Q: The target is a BolA-like protein, with this sequence:
MGVVSEESVRKCLNEALKPSHLEITDFSDGCGNKYNILVVSEKFDGLSTLESHRLVQKALGDKFDHIHALSINTYTLEKWKNKSK
The starting antibody, with heavy chain (HC) and light chain (LC) each numbered sequentially from its first residue, is:
VH: DVQLQESGPSLVKPSQTLSLTCSVTGDSFSTKYWSWIRKFPGNRLEYMGFVSYSGSANYNPSLKSRISITRDTSKNQYYLDLNSVTTEDTATYYCANYRGDYWGQGTLVTVSA VL: DIVLTQSPATLSVTPGNSVSLSCRASQSVSINLHWYQQKSHESPRLLIKYIDMLESGIPSRFSGSGSGTDFTLSINSVETEDFGMYFCQQDYKDPLTFGGGTKLEIK
All structures and binding outcomes discussed here are computed predictions, not measurements.

Q: The first candidate makes two replacements: Y to Q at position 33 of HC, in CDR-H1, and N to D at position 32 of LC, in CDR-L1. HC Y33 lies against target E42. LC N32 hydrogen-bonds to the backbone of target A16 and rests on that residue. Would you expect the pair to destabilise the binder–target complex?

A: No, the complex is predicted to be stabilised, and both replacements enter the template. LC D32 now forms a salt bridge with target K43, and LC Y50 gains a hydrogen bond to the K43 backbone. HC Q33 only grazes E42, and the salt bridges from HC K32 to target D45 and from LC D91 to K43 disappear. An acid facing a lysine is a plausible source of the gain, but the two changes aren't separated.

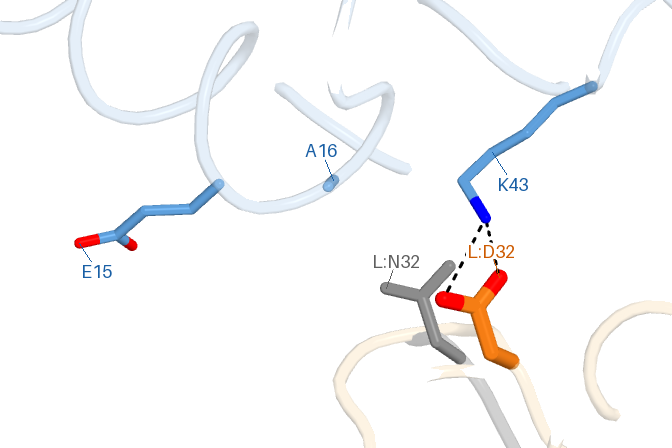
LC N to D at position 32, with the old side chain in gray, the new one in orange and target residues E15, A16 and K43 in blue. In every panel, a dashed line is a polar contact in that particular model; some don't hold up in repeat predictions, and the text doesn't count them.

Q: Next, R to H at position 99 of HC, in CDR-H3, with S to I at position 30 of LC, in CDR-L1. HC R99 hydrogen-bonds to the backbone of target D45 and lies against it; LC S30 just brushes target E15 and A16. For binding to the target, is this variant an upgrade or a downgrade?

A: An upgrade, by prediction, and both replacements are carried forward. HC H99 shifts its attention to E42, hydrogen-bonding to its backbone and side chain. LC I30 settles against E15 and A16, and HC Y53 picks up contact with target L77. The larger, apolar isoleucine probably suits A16 better than serine does, though the histidine may matter as much.

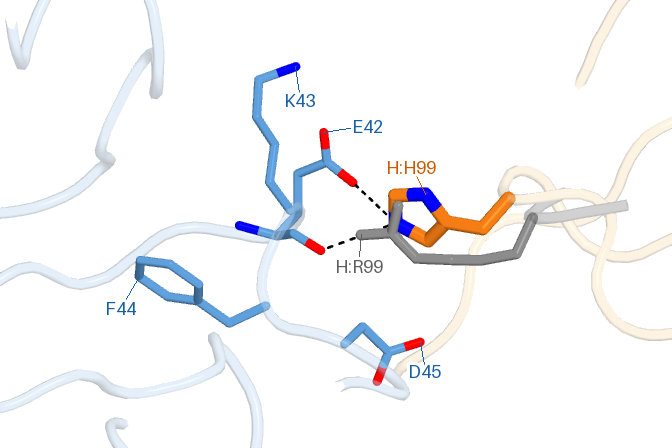
HC R to H at position 99, near target residues E42, K43, F44 and D45.

Q: Now Y to M at position 53 of HC, in CDR-H2, and H to Y at position 99 of HC. In the template, HC Y53 touches target E42 and L77, while HC H99 makes those hydrogen bonds to E42. Could this weaken the interaction with the target?

A: Yes, it is predicted to weaken it by a wide margin, so the template stays as it was. HC M53 only skims E42 and L77. HC Y99 keeps the hydrogen bonds to E42 and even reaches D45, but LC K49 loses its salt bridge with target E51. That lost charge pair may contribute, yet the contacts don't account for so large a drop.

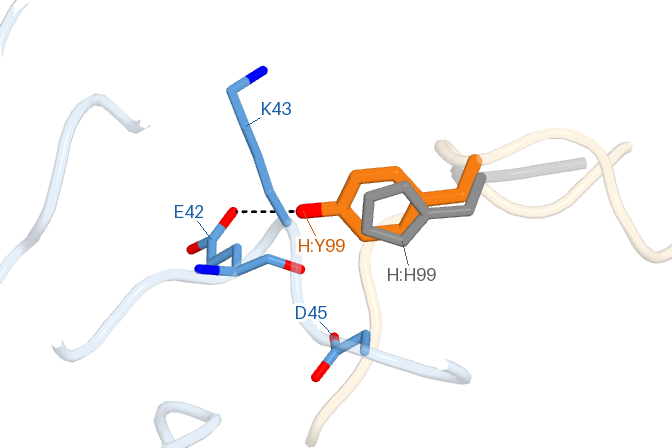
HC H to Y at position 99, near target residues E42, K43 and D45.

Q: The next candidate has Y to R at position 98 of HC, in CDR-H3, and D to G at position 52 of LC, in CDR-L2. HC Y98 has only glancing contact with target E42; LC D52 forms salt bridges with target R54 and K58. Would this likely compromise the hold of the binder on the target?

A: Yes, the hold is predicted to be badly compromised, and neither replacement is kept. HC R98 and LC G52 both lack steady target contact. LC M53 gains L55, while HC Y53 loses L77. Glycine has no charge to offer R54 and K58, which probably hurts, although the arginine's share is unknown.

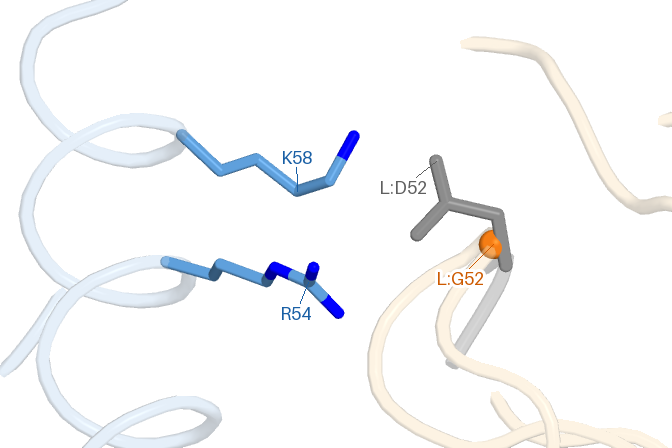
LC D to G at position 52, near target residues R54 and K58.

Q: Consider D to S at position 101 of HC, in CDR-H3, with L to N at position 96 of LC, in CDR-L3. Neither original residue has steady contact with the target. Would you expect the pair to destabilise the complex?

A: No, the complex is predicted to be stabilised, and both replacements join the template. HC S101 and LC N96 don't make steady target contact either, so the contacts offer no explanation for the gain.

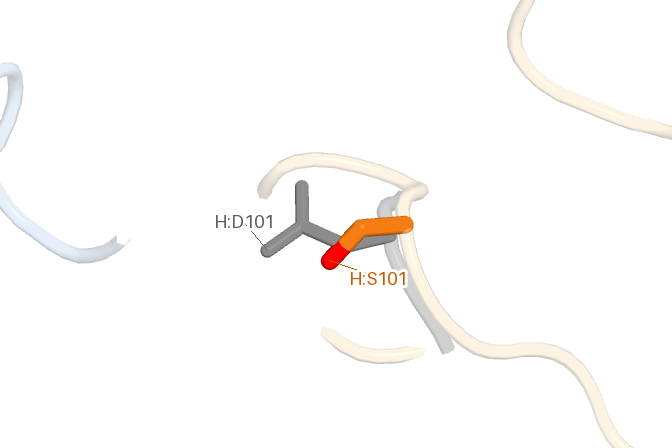
HC D to S at position 101, with no target residue close enough to be drawn.

Q: Y to M at position 53 of HC comes up again, now with K to Q at position 93 of LC, in CDR-L3. HC Y53 rests on target L77, and LC K93 lightly touches target K18. Is this variant an upgrade or a downgrade?

A: Neither; it is predicted to be a sideways move, and the template is unchanged. HC M53 still rests on L77, and LC Q93 still touches K18 only lightly. Methionine is apolar enough to replace tyrosine against a leucine, which may be why little changes.

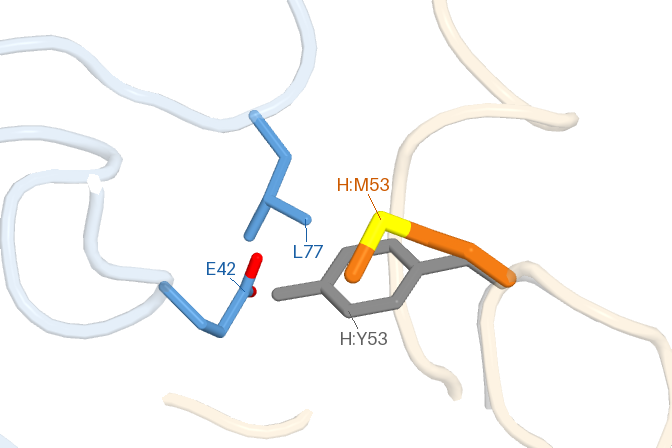
HC Y to M at position 53, near target residues E42 and L77.

Q: What about Y to E at position 53 of HC, together with I to P at position 31 of LC, in CDR-L1? HC Y53 sits on target L77; LC I31 lies against target A16, L55 and K58. Could this weaken the interaction?

A: Yes, it is predicted to weaken it greatly, and the template stands. HC E53 still reaches L77 but places a negative charge close to target E42. LC P31 keeps all three of its contacts, though neighbouring LC I30 comes away from E15 and A16, and LC Y92 from K18. New contacts from LC Y50 to L47 and from LC M53 to R54 and L55 don't rescue it. Repulsion between the two glutamates is a likely factor, but the proline can't be cleared.

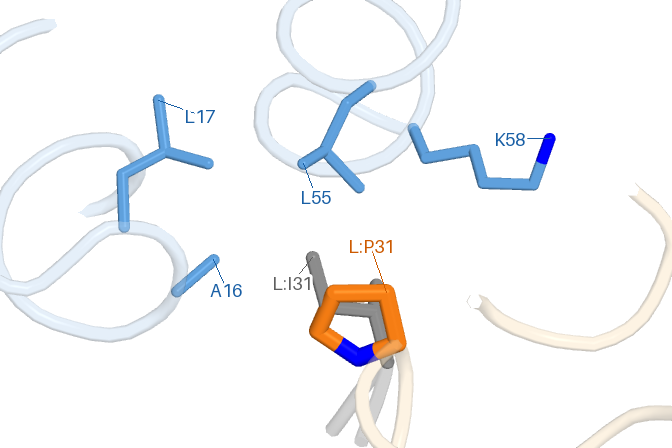
LC I to P at position 31, near target residues A16, L17, L55 and K58.

Q: Another candidate pairs Y to M at position 53 of HC with E to D at position 55 of LC, in CDR-L2. HC Y53 contacts target L77, and LC E55 has no steady contact. Would this likely compromise the binder's hold?

A: Unlikely; the hold is predicted to stay about the same, so the template is kept. HC M53 again covers L77, LC D55 remains out of contact, and HC Q33 sits more firmly against E42. The aspartate keeps the glutamate's charge, which fits the small effect.

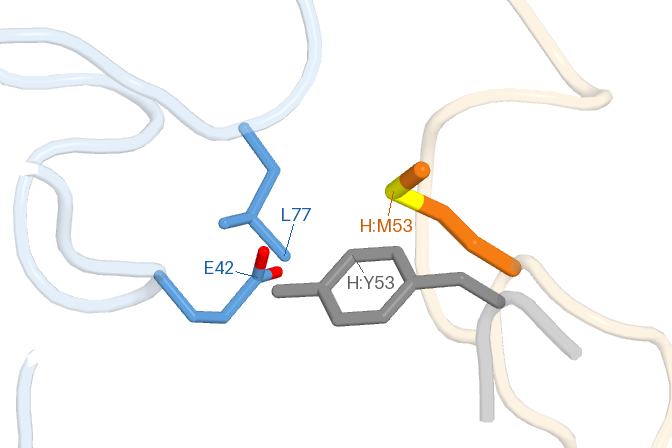
HC Y to M at position 53, paired here with LC E to D at position 55, near target residues E42 and L77.

Q: Then S to R at position 30 of HC, in CDR-H1, alongside Y to M at position 53 of HC. HC S30 has no steady target contact, while HC Y53 rests on L77. Would you expect these to destabilise the complex?

A: No, complex stability is predicted to stay about the same, and the template doesn't change. HC R30 finds no steady partner, and HC M53 holds its place on L77. The arginine's charge probably counts for little because it meets nothing on the target.

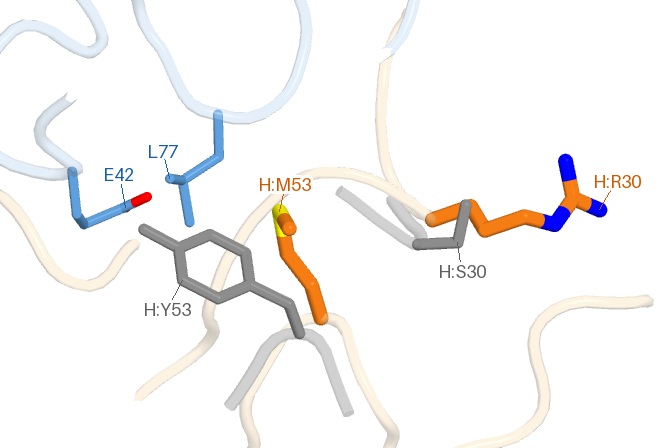
HC S to R at position 30 and Y to M at position 53, near target residues E42 and L77.

Q: The next pair is K to L at position 32 and Q to Y at position 33, both in CDR-H1 of HC. HC K32 lies against target D45 and forms a salt bridge with it; HC Q33 scarcely meets E42. Upgrade or downgrade?

A: A downgrade, by prediction, and a plain one; the template remains. HC Y33 now hydrogen-bonds to E42 and rests on it, but HC L32 has no steady contact and HC Y53 leaves L77. Leucine can't answer the charge on D45, which is the likeliest cost, though the tyrosine changed at the same time.

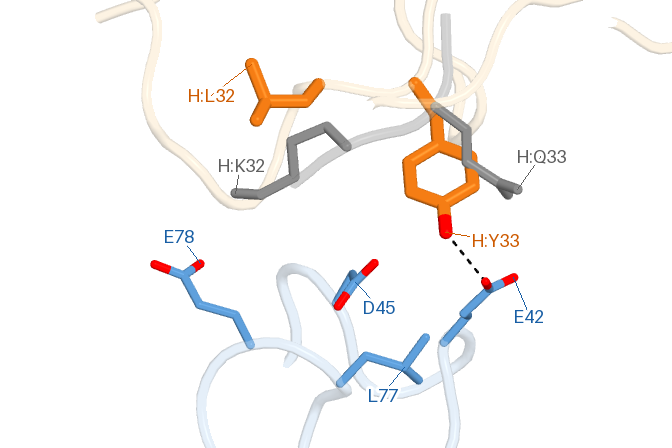
HC K to L at position 32 and Q to Y at position 33, near target residues E42, D45, L77 and E78.

Q: Now H to R at position 99 of HC with D to F at position 32 of LC. HC H99 hydrogen-bonds to the side chain and backbone of target E42; LC D32 holds target K43 through a salt bridge. Could this weaken the interaction?

A: Yes, it is predicted to weaken it severely, and the template is retained. Neither HC R99 nor LC F32 is placed reliably by the model, so no new contacts can be read. Phenylalanine has no charge with which to pair with K43, a probable part of the loss, but the arginine's effect isn't isolated.

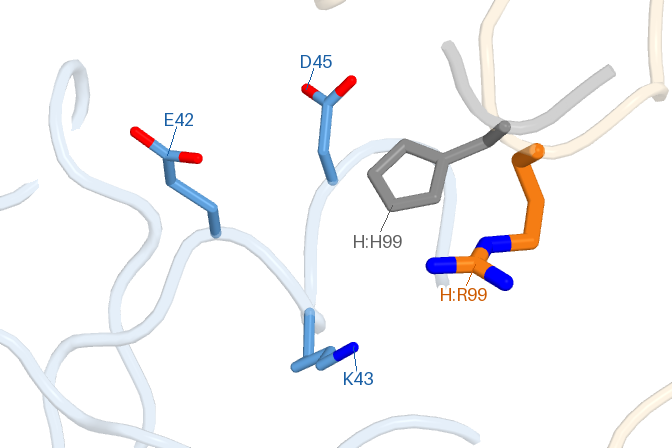
HC H to R at position 99, near target residues E42, K43 and D45.

Q: Take S to R at position 30 and S to N at position 52 of HC, in CDR-H1 and CDR-H2. Neither serine has steady contact with the target. Would the replacements likely compromise the hold?

A: Unlikely; the hold is predicted to stay about the same, and the template is unaltered. HC R30 and HC N52 also stay out of steady contact, which may be why the result hardly moves.

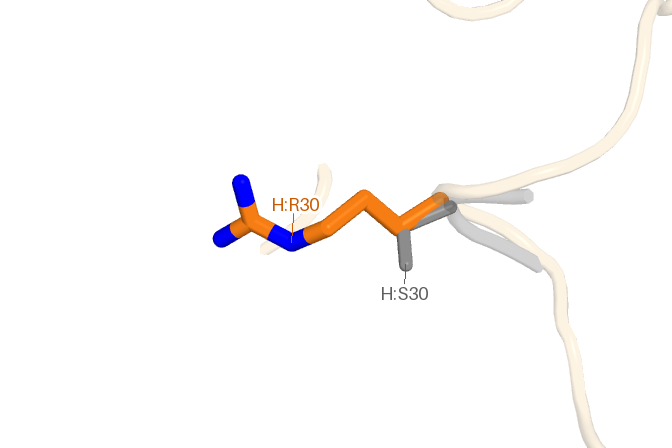
HC S to R at position 30, with no target residue close enough to be drawn.

Q: On LC, the next candidate has I to V at position 30 and Y to S at position 50, in CDR-L1 and CDR-L2. LC I30 rests on target E15 and A16. LC Y50 hydrogen-bonds to the backbone of target K43 and covers K43 and L55. Would you expect this to destabilise the complex?

A: Yes, the complex is predicted to be strongly destabilised, so the template holds. LC V30 keeps its neighbours. LC S50 loses the tyrosine's contacts, leaving a hydrogen bond from its own backbone to K58, while LC Y92 gains a hydrogen bond and contact with E15. Serine is probably too small to cover K43 and L55, though valine isn't ruled out as a contributor.

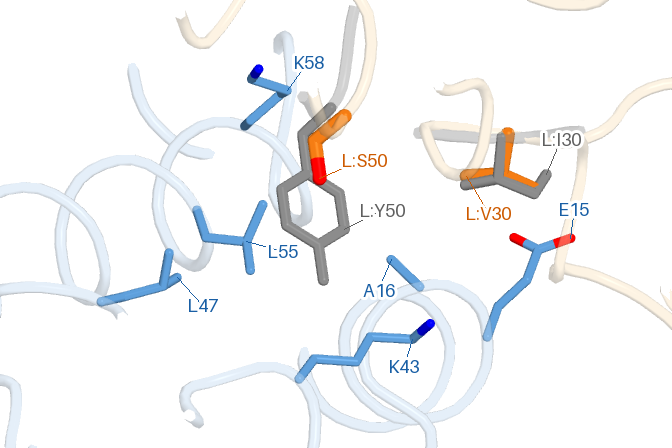
LC Y to S at position 50 and I to V at position 30, near target residues E15, A16, K43, L47, L55 and K58.

Q: Next come S to E at position 28 of HC, in CDR-H1, and M to Q at position 53 of LC, in CDR-L2. HC S28 just grazes target E78, and LC M53 lies against target E51. Is this an upgrade or a downgrade?

A: A downgrade, and a large one by prediction; the template is kept. HC E28 has no steady contact, and HC K32 no longer rests on D45. LC Q53 hydrogen-bonds to the E51 backbone, and LC Y50 reaches L47. Adding a negative charge in the neighbourhood of E78 may be unfavourable, but the contacts don't explain the size of the loss.

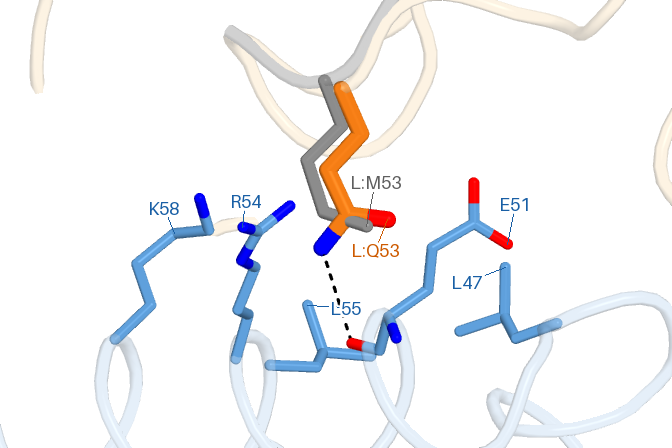
LC M to Q at position 53, near target residues L47, E51, R54, L55 and K58.

Q: Y to R at position 98 of HC returns, this time with H to D at position 99 of HC. HC Y98 brushes E42, and HC H99 hydrogen-bonds to E42. Could this weaken the interaction?

A: Unlikely; it is predicted to stay similar, and the template isn't replaced. HC R98 forms a salt bridge with E42, while HC D99 only skims D45 and G46. HC K32 gives up D45, but HC Y53 takes it over with a hydrogen bond and close contact, and LC Y50 reaches L47. The new arginine–glutamate pair may offset what the histidine and lysine lose.

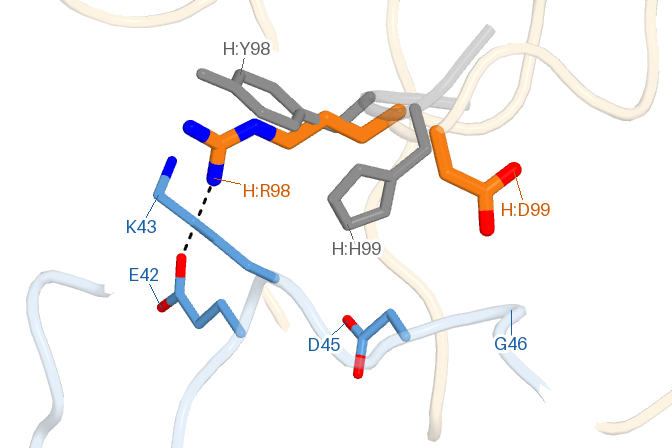
HC Y to R at position 98 and H to D at position 99, near target residues E42, K43, D45 and G46.

Q: Consider D to S at position 32 and M to L at position 53, both on LC. LC D32 forms the salt bridge with K43, and LC M53 rests on E51. Would this likely compromise the hold?

A: Yes, the hold is predicted to be compromised, plainly though not drastically, and the template stays. LC S32 still hydrogen-bonds to K43, LC L53 still rests on E51, but LC K49 loses its salt bridge with E51. Serine lacks the negative charge that suits K43, a likely contributor, with leucine's part unresolved.

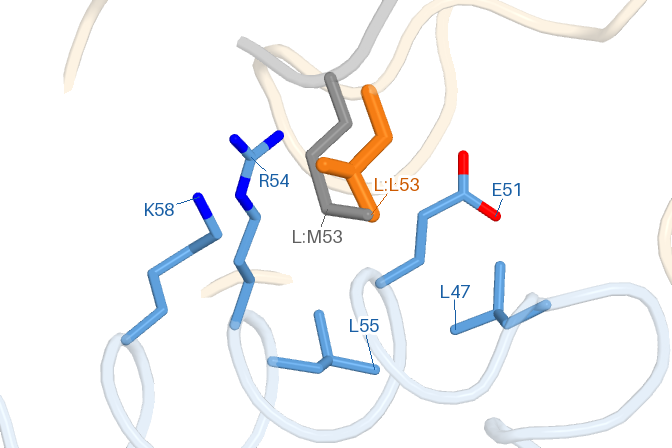
LC M to L at position 53, near target residues L47, E51, R54, L55 and K58.

Q: Which design is the predicted best, and what does it carry?

A: The template with Q33, H99 and S101 on HC, and I30, D32 and N96 on LC. It is predicted to bind far better than the starting antibody:
VH: DVQLQESGPSLVKPSQTLSLTCSVTGDSFSTKQWSWIRKFPGNRLEYMGFVSYSGSANYNPSLKSRISITRDTSKNQYYLDLNSVTTEDTATYYCANYHGSYWGQGTLVTVSA VL: DIVLTQSPATLSVTPGNSVSLSCRASQSVIIDLHWYQQKSHESPRLLIKYIDMLESGIPSRFSGSGSGTDFTLSINSVETEDFGMYFCQQDYKDPNTFGGGTKLEIK

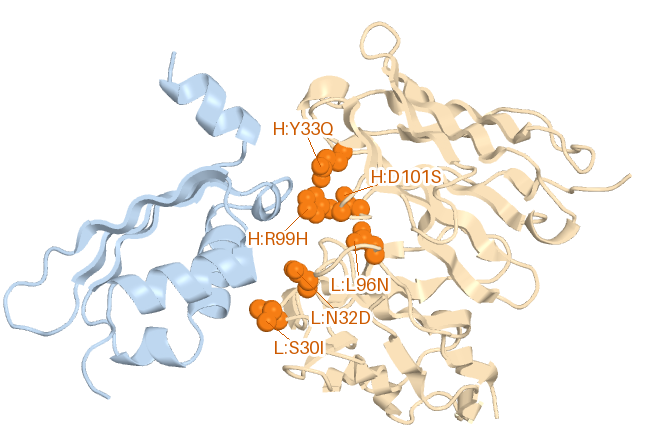
The whole final complex, with the target in pale blue, the binder in pale orange and the side chains that differ from the start as orange spheres.

Q: So what does this target want from a binder?

A: The predictions favor matching its charges and covering its small apolar patches. On LC, they favor an acid at position 32 for K43 and at position 52 for R54 and K58; every candidate that removed either acid did worse, always with a second change present. They also favor keeping tyrosine at LC 50 over K43 and L55, isoleucine at LC 30 and 31 near A16, and methionine at LC 53, where glutamine and leucine both appeared in losing pairs.

On HC, lysine at position 32 suits D45, although one candidate lost that contact and stayed level. Position 53 wants a side chain that can rest on L77: tyrosine and methionine look interchangeable in the later template, while glutamate is best avoided beside E42. Histidine at position 99 serves E42 well; tyrosine and arginine there came with large losses, but aspartate was tolerated alongside R98. Extra negative charge near E42 or E78 looks risky.

Positions without steady contact need a lighter touch. Replacements at HC 30, HC 52 and LC 55 changed little, yet the HC 101 and LC 96 pair helped for reasons the contacts don't show.